The target is a DUF2218 domain-containing protein from Chitinimonas taiwanensis.

Target sequence: MIECHTTVHTKRAAQFLFKLCKHFARKIPVDFDAQQGVAHFPFGIGRLYADDATLRLEAAAADPALLARVCQVLEDHLQLMRRAENAALDWQPRQP

Starting binder sequence: MKKRLEELGKEFEKAYKKDPGISKKIYKTVKSRVKKILKAKSSEEIDELANPLYAIALRLQKKSKKGFEVLSKILDEIEKIINQ

Predicted complex (target, then binder):
Amino acid sequence: MIECHTTVHTKRAAQFLFKLCKHFARKIPVDFDAQQGVAHFPFGIGRLYADDATLRLEAAAADPALLARVCQVLEDHLQLMRRAENAALDWQPRQP
Amino acid sequence: MKKRLEELGKEFEKAYKKDPGISKKIYKTVKSRVKKILKAKSSEEIDELANPLYAIALRLQKKSKKGFEVLSKILDEIEKIINQ
């Protein structure tokens, strides 16, 4: 599996974790709690981590095209919730 | 416009009275925030008042199935009010 991640600085991290995980859980297996969520997409894995000041998003998939798909799904849904704050996310590869 | 939210607040009180998984601190916070949201006049004020309730809902998920269900409905209704 190859991986990437991004961190969003926000006071609304728990709100976004809640909304994203509830939304994805309508269609795919999602396990989540107060601090983290795991979404099992058919094409990869999305992970969400929230604290008081940040929402960390992680993506994992078998190849770069699938990884880009996970990142795009996470970003597109988050940015719909952030509508007035539509700054692009800076996804970083996981370093060894 | 806010009648549904008020009804859901009463449902949360009923859940609190029957379920020890909902702590007194959690109940008081939810009650206080819903009361303030019912009186709030702007979407920005409502959003700020609602924000702490999301972490509370996430904590309830493992502690009270009914508490989580009702608070989730409260949060859904608040979102509808904000997006009118």

All structures and effects on binding described here are computed, and none has been tested by experiment.

The first variant carries L58A and F68W. In the starting design, the initial baseline, L58 on the binder's third helix nestles among target A14, L17, F18, F32, D33 and A34, while F68 on the fourth helix rests against target F18. The binder with these mutations should bind far less avidly than the baseline. Alanine reaches only A34, and although tryptophan touches both F18 and F32, binder Q61 loses its hold on F32. The larger ring probably cannot make up for the space that leucine vacates.

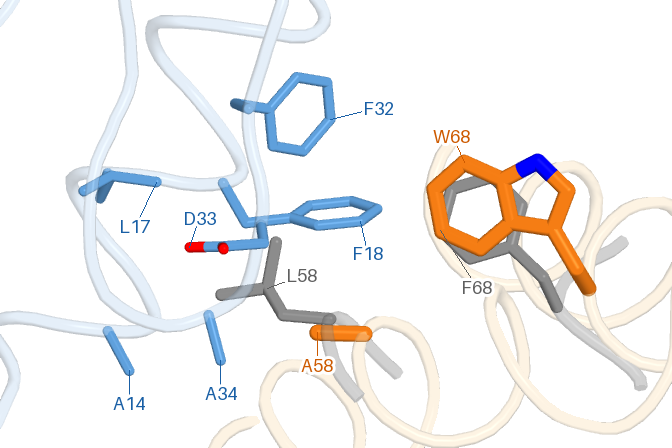
L58A and F68W near target L17, F18 and F32, with old side chains in gray, new ones in orange and target residues in blue. Here and below, any dashes link polar atoms that lie close in one sampled model; some don't hold up in repeat predictions, and the text doesn't count them.

D47S and N51Y alter the third helix, where D47 forms a salt bridge with target R12, and N51 lies against R12 and hydrogen-bonds to Q15 and the K11 backbone. This variant may well bind far less tightly than the baseline. The model cannot place it reliably. Serine lacks the charge and tyrosine the compact amide, so the pair may undo the polar attachment to this target loop.

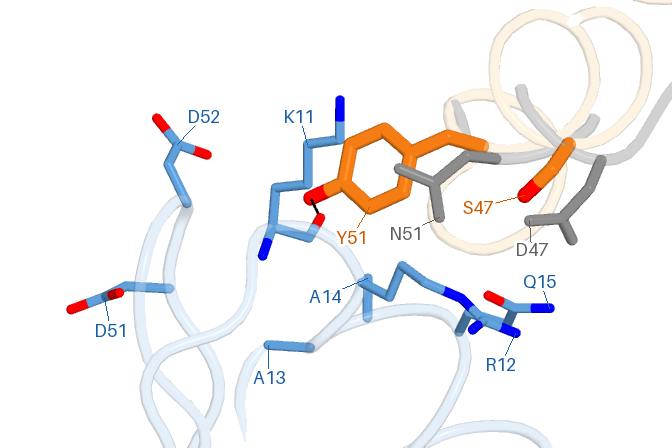
D47S and N51Y beside target K11, R12 and Q15.

Y54D and E79R replace a third-helix ring lying across target A14, Q15, F18 and K19, and a fourth-helix carboxylate paired with K19. Of the baseline and this variant, the better predicted binder is the baseline, by a wide margin. No dependable binding arrangement emerges. Aspartate would cover little of the target helix and arginine would face a like charge, either of which could be costly.

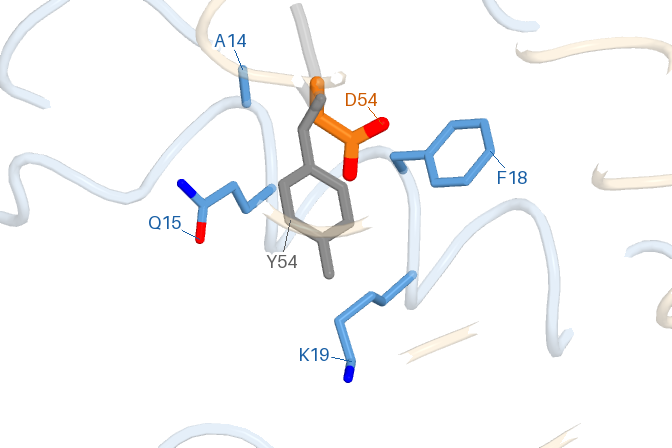
Y54D with target A14, Q15, F18 and K19.

L58K and E79D change the leucine between the target's helix and strand and the partner of target K19. Together they are predicted to decrease affinity sharply. The variant's position on the target is uncertain. Lysine is the likelier cause, since it brings a charge among nonpolar side chains, whereas aspartate preserves the existing charge.

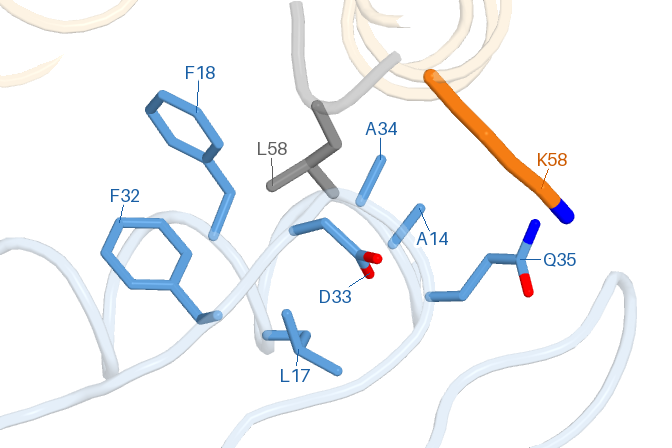
L58K among target L17, F18, F32 and A34.

Next, E79D is paired with L49I, at a third-helix position that has no lasting contact with the target. The prediction is a better binder, and both mutations enter the baseline. D79 keeps the salt bridge to target K19, and I49 remains out of contact. A shorter acid might hold the bridge with less flexibility, but the contacts do not explain the gain. The result does strengthen the case against L58K in the preceding variant.

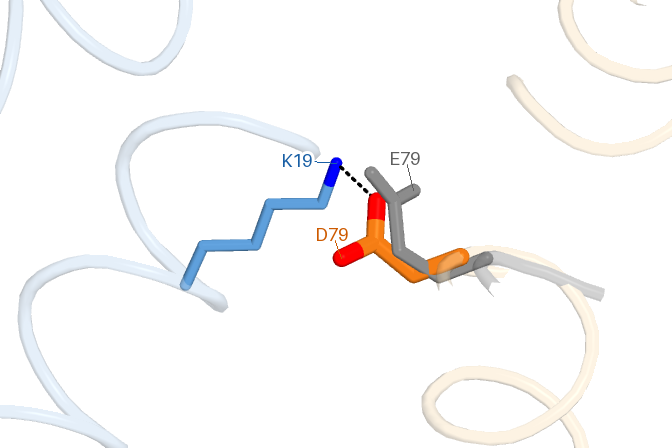
E79D opposite target K19.

Q61N shortens a third-helix residue that leans on target F32, and N83K replaces a residue near the binder's C-terminus that hydrogen-bonds to target R83. The binder with both should bind more avidly, and it becomes the baseline. N61 hydrogen-bonds to the F32 backbone, and neighboring binder K62 now pairs with target D31 and rests on D33, while K83 makes no stable contact. The shorter amide may fit the target strand better, although neither mutation is tested alone.

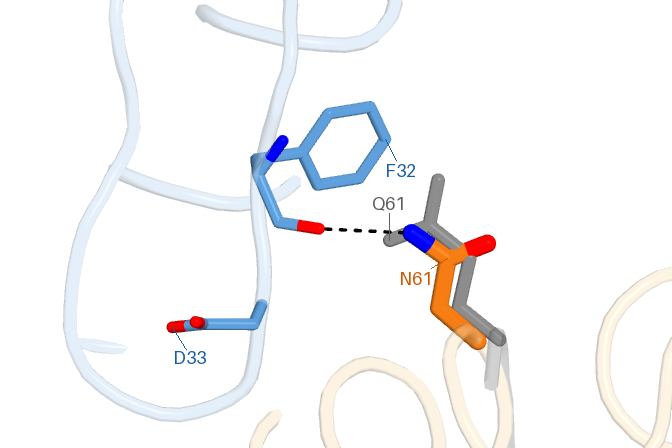
Q61N next to target F32 and D33.

D47Q and N51Y return to the salt bridge with target R12 and the hydrogen bond to the K11 backbone. This variant may well bind much less tightly than the baseline. Q47 keeps no regular contact, and Y51 lies against target R12 and Q15 without the backbone bond. Added surface contact appears to be a poor substitute for these specific polar interactions.

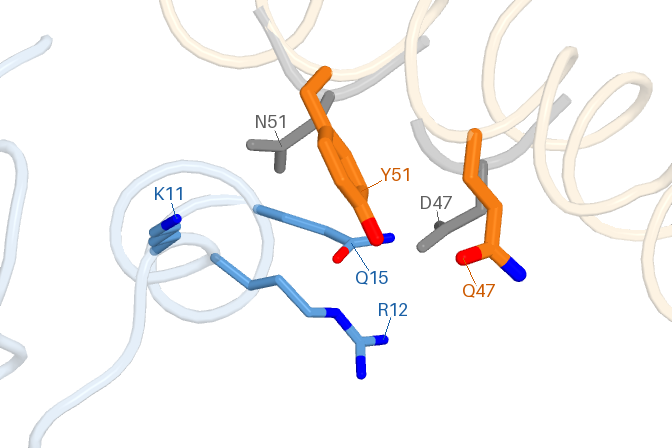
D47Q and N51Y with target K11, R12 and Q15.

L58Q and F68R replace two binder residues that, in the current baseline, both touch target F18 and F32. Between baseline and variant, the predicted advantage lies heavily with the baseline. The variant finds no convincing placement. Burying an amide and a charged group against these rings would probably cost hydration with little in return.

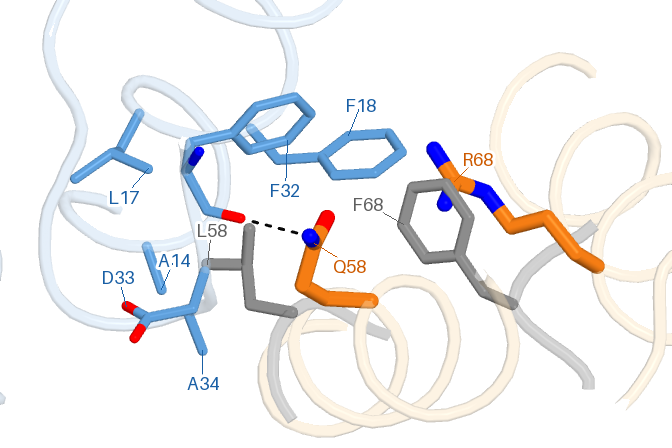
L58Q and F68R around target L17, F18 and F32.

A57L enlarges a small third-helix residue touching target F18, and K62R changes the residue that bridges to target D31 and rests on D33. The pair is expected to lower affinity greatly. The modeled complex is too uncertain to read contacts from. Because arginine retains the charge, crowding of F18 by leucine is the more plausible explanation.

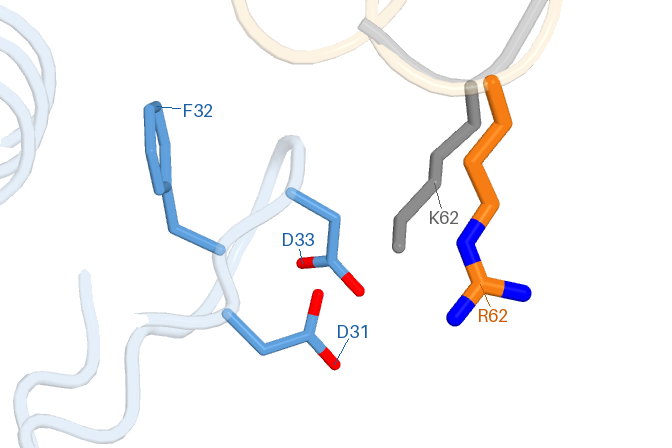
K62R near target D31, F32 and D33, with the variant overlaid on the earlier design's pose.

L58Y and F68Y put tyrosines at the two positions that contact both F18 and F32 of the target. The forecast is a much worse binder. Its orientation on the target is unresolved. A rigid ring may not fit the space that leucine fills, and both hydroxyls could be left without partners.

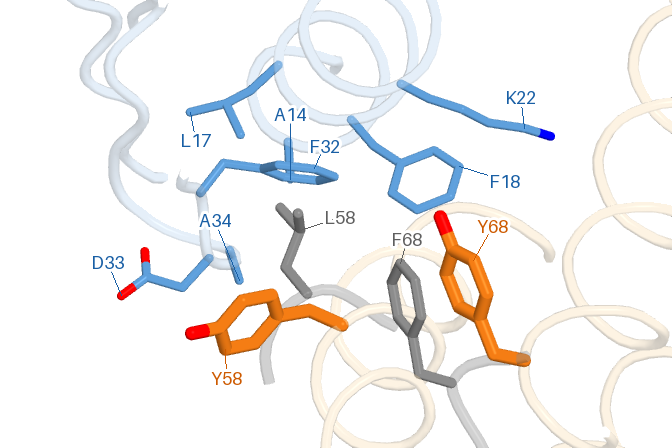
L58Y and F68Y with target L17, F18, K22 and F32.

R59K alters a third-helix residue that only grazes target A34, and L75G removes a fourth-helix side chain lying against target F18. The binder with these mutations should bind far less avidly than the baseline. K59 still just brushes A34, whereas G75 loses touch with the target. Glycine probably accounts for most of the loss, since it both uncovers F18 and tends to destabilize helices.

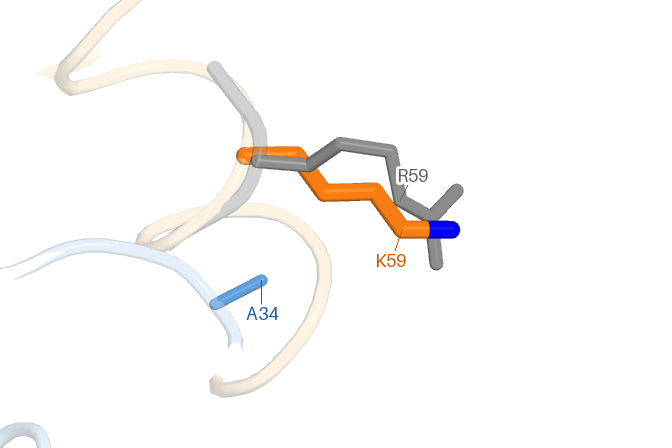
R59K beside target A34.

Y54W and L75E affect the binder ring spanning target A14, Q15, F18 and K19, and the leucine that also meets F18. This variant may well bind far less tightly than the baseline. No trustworthy complex is obtained. Tryptophan may be too bulky, but a carboxylate beside F18 could be enough to explain the result.

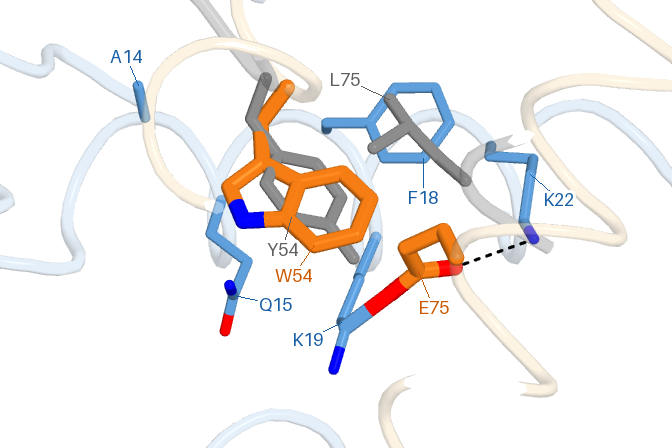
Y54W and L75E with target A14, Q15, F18, K19 and K22.

Y54E and N61Y replace that same ring and the amide bonded to the target F32 backbone. Of the two designs, the baseline is predicted to be much the better binder. The variant does not settle into a clear binding mode. Despite the nearby target K19, an acid seems unable to stand in for the ring, and tyrosine is unlikely to reproduce the short amide's bond.

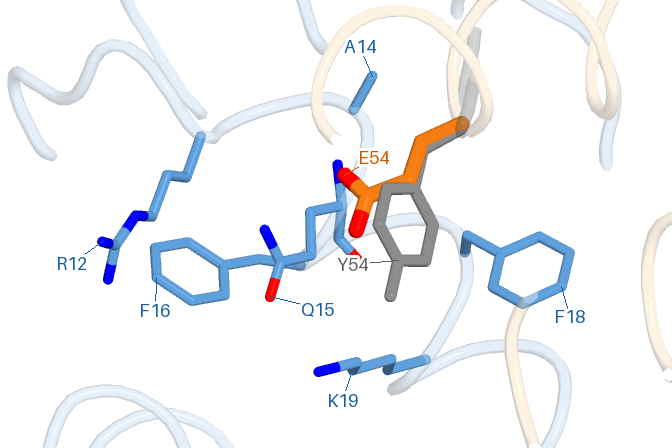
Y54E near target Q15, F18 and K19, with the variant overlaid on the earlier design's pose.

L58P changes the leucine wedged between the target's helix and strand, and D76E lengthens the fourth-helix acid paired with target K22. These changes reduce the computed affinity substantially. P58 touches target F18, F32, D33 and A34 but not A14 or L17, and E76 scarcely reaches K22. Binder D47 gains a hydrogen bond to target Q15, but Y54 leaves target A14, and N61 and K62 lose their polar links to the strand. Such widespread changes suggest that proline distorts the third helix.

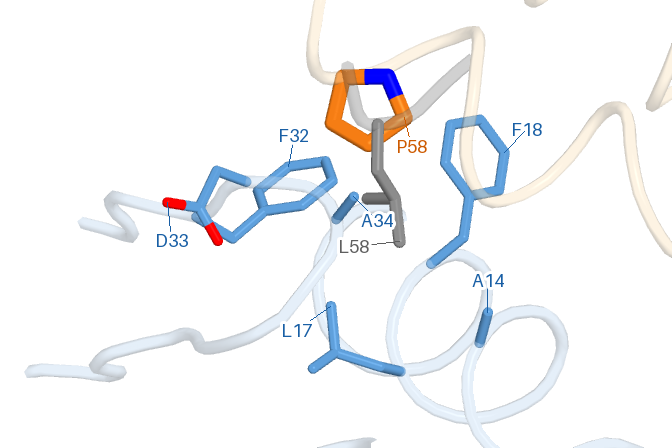
L58P among target A14, L17, F18, F32, D33 and A34.

A57L, at the alanine against target F18, now accompanies K62E, at the lysine paired with target D31. The expected result is a far worse binder. Its placement cannot be established. Glutamate would face the like charges of target D31 and D33, and leucine may again crowd F18.

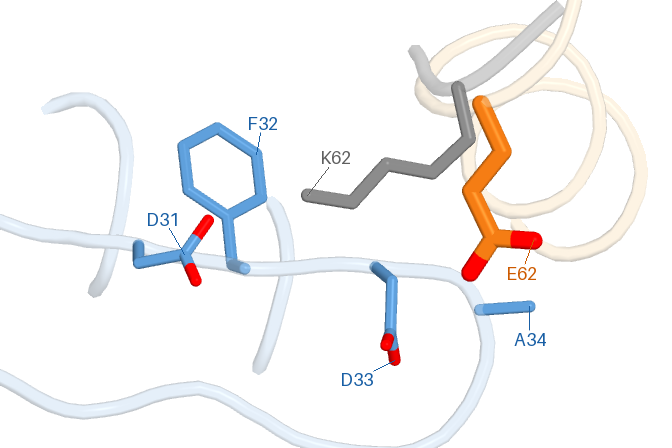
K62E near target D31 and D33, with the variant overlaid on the earlier design's pose.

E6K and E44K reverse charges on the binder's first and third helices, at positions with no persistent target contact. The variant should bind about as avidly as the baseline, which is retained. Neither lysine engages the target, suggesting that charge matters little at these sites.

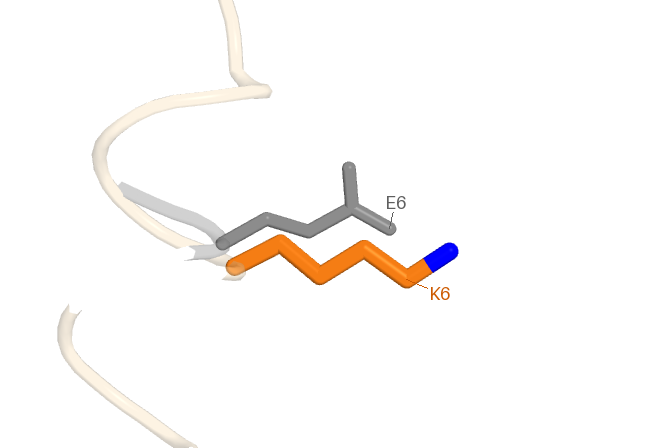
E6K, with no target residue close enough to be drawn.

D47Y and L58M replace the partner of target R12 and the leucine seated against target L17, F18 and F32. This variant may well bind much less tightly than the baseline. Y47 lies on target K11 and R12 and bonds to the K11 backbone, while M58 reaches target C21 but leaves A14. Binder N51 and N61 lose their backbone bonds, and Y54 loses target K19. Binder D79 gains a hydrogen bond to target Q15, but K83 approaches the like-charged target R83. The new contacts apparently fail to offset the lost salt bridge and altered fit.

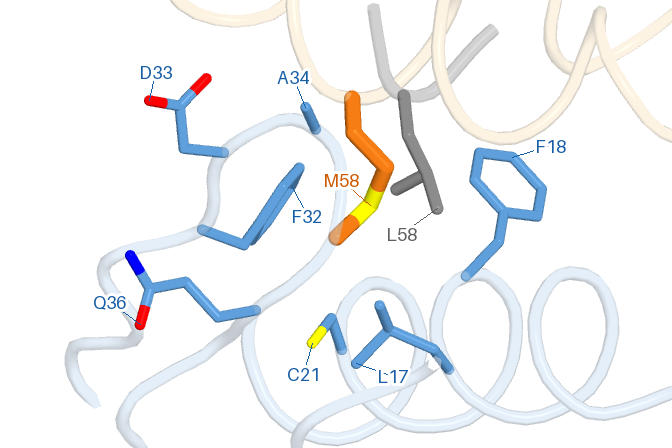
L58M with target L17, F18, C21 and F32.

L58E and R59Y change the same leucine and its neighbor at the edge of target A34. The comparison of predicted binding strongly favors the baseline. The model offers no credible arrangement for the variant. A carboxylate among nonpolar residues, with target D33 close by, is the likely difficulty.

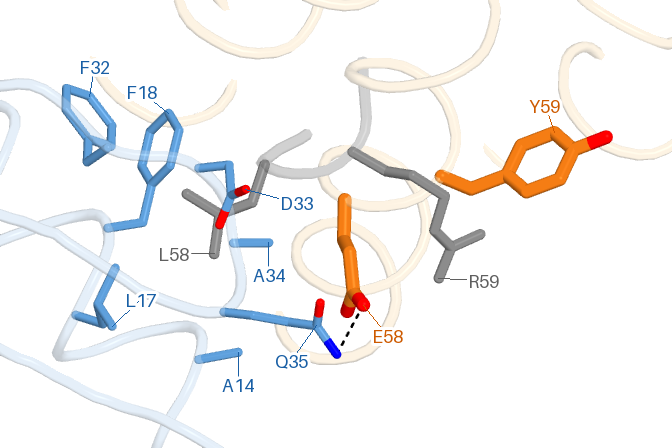
L58E and R59Y near target F18, F32, D33 and A34.

Y54F removes the hydroxyl from the ring over target A14, Q15, F18 and K19, and S72N enlarges a fourth-helix residue that only skims target F18 and K22. The pair increases the predicted affinity and is carried forward. F54 preserves the ring's contacts, N72 lies against K22 and hydrogen-bonds to it, and binder L58 gains a backbone-to-backbone bond with target A34. The hydroxyl appears dispensable and the amide may help secure K22, though their contributions cannot be separated.

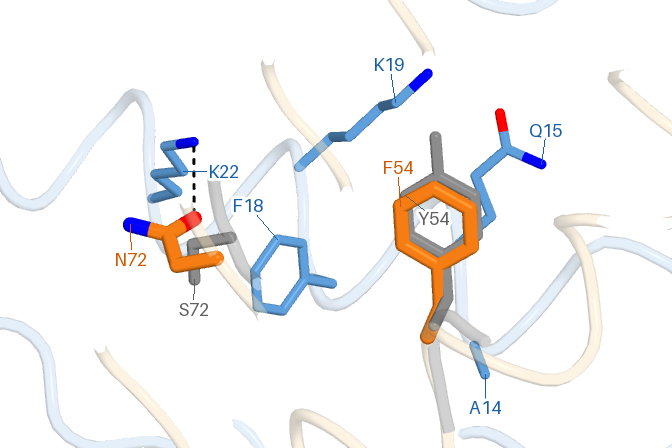
Y54F and S72N with target A14, Q15, F18, K19 and K22.

This variant is the best design overall. It carries L49I, Y54F, Q61N, S72N, E79D and N83K, has a confidently modeled interface, and is predicted to bind far better than the starting design.

Final binder sequence: MKKRLEELGKEFEKAYKKDPGISKKIYKTVKSRVKKILKAKSSEEIDEIANPLFAIALRLNKKSKKGFEVLNKILDEIDKIIKQ

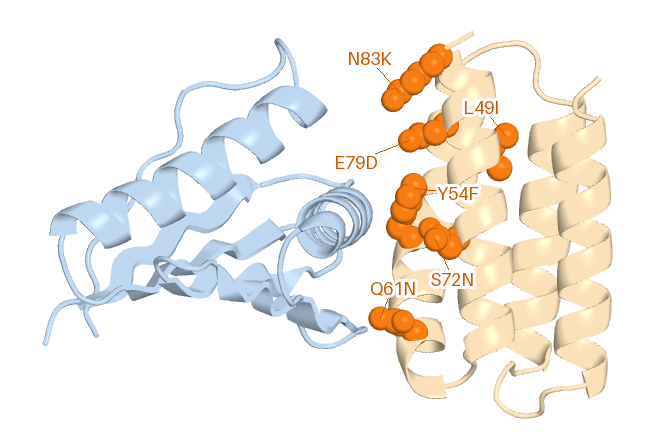
The final complex, with the target in pale blue, the binder in pale orange and side chains that differ from the start as orange spheres.

The predictions favor a closely fitted nonpolar center around target F18 and F32, supplied by the binder's third and fourth helices. That center consists of a six-membered aromatic ring at binder position 54, a small residue at 57, leucines at 58 and 75, and phenylalanine at 68. Every variant that replaces L58 is predicted to bind far worse, even with methionine, although each also carries a second mutation.

Around this center, the predictions favor matched charges, with aspartates at binder positions 47, 76 and 79 facing target R12, K22 and K19, and lysine at 62 facing target D31. Asparagines at binder positions 51, 61 and 72 suit the target's K11 backbone, F32 backbone and K22 side chain, respectively. They disfavor charge or extra bulk in the center, proline or glycine in the contacting helices, and exchanging the surrounding salt bridges and hydrogen bonds for larger aromatic side chains.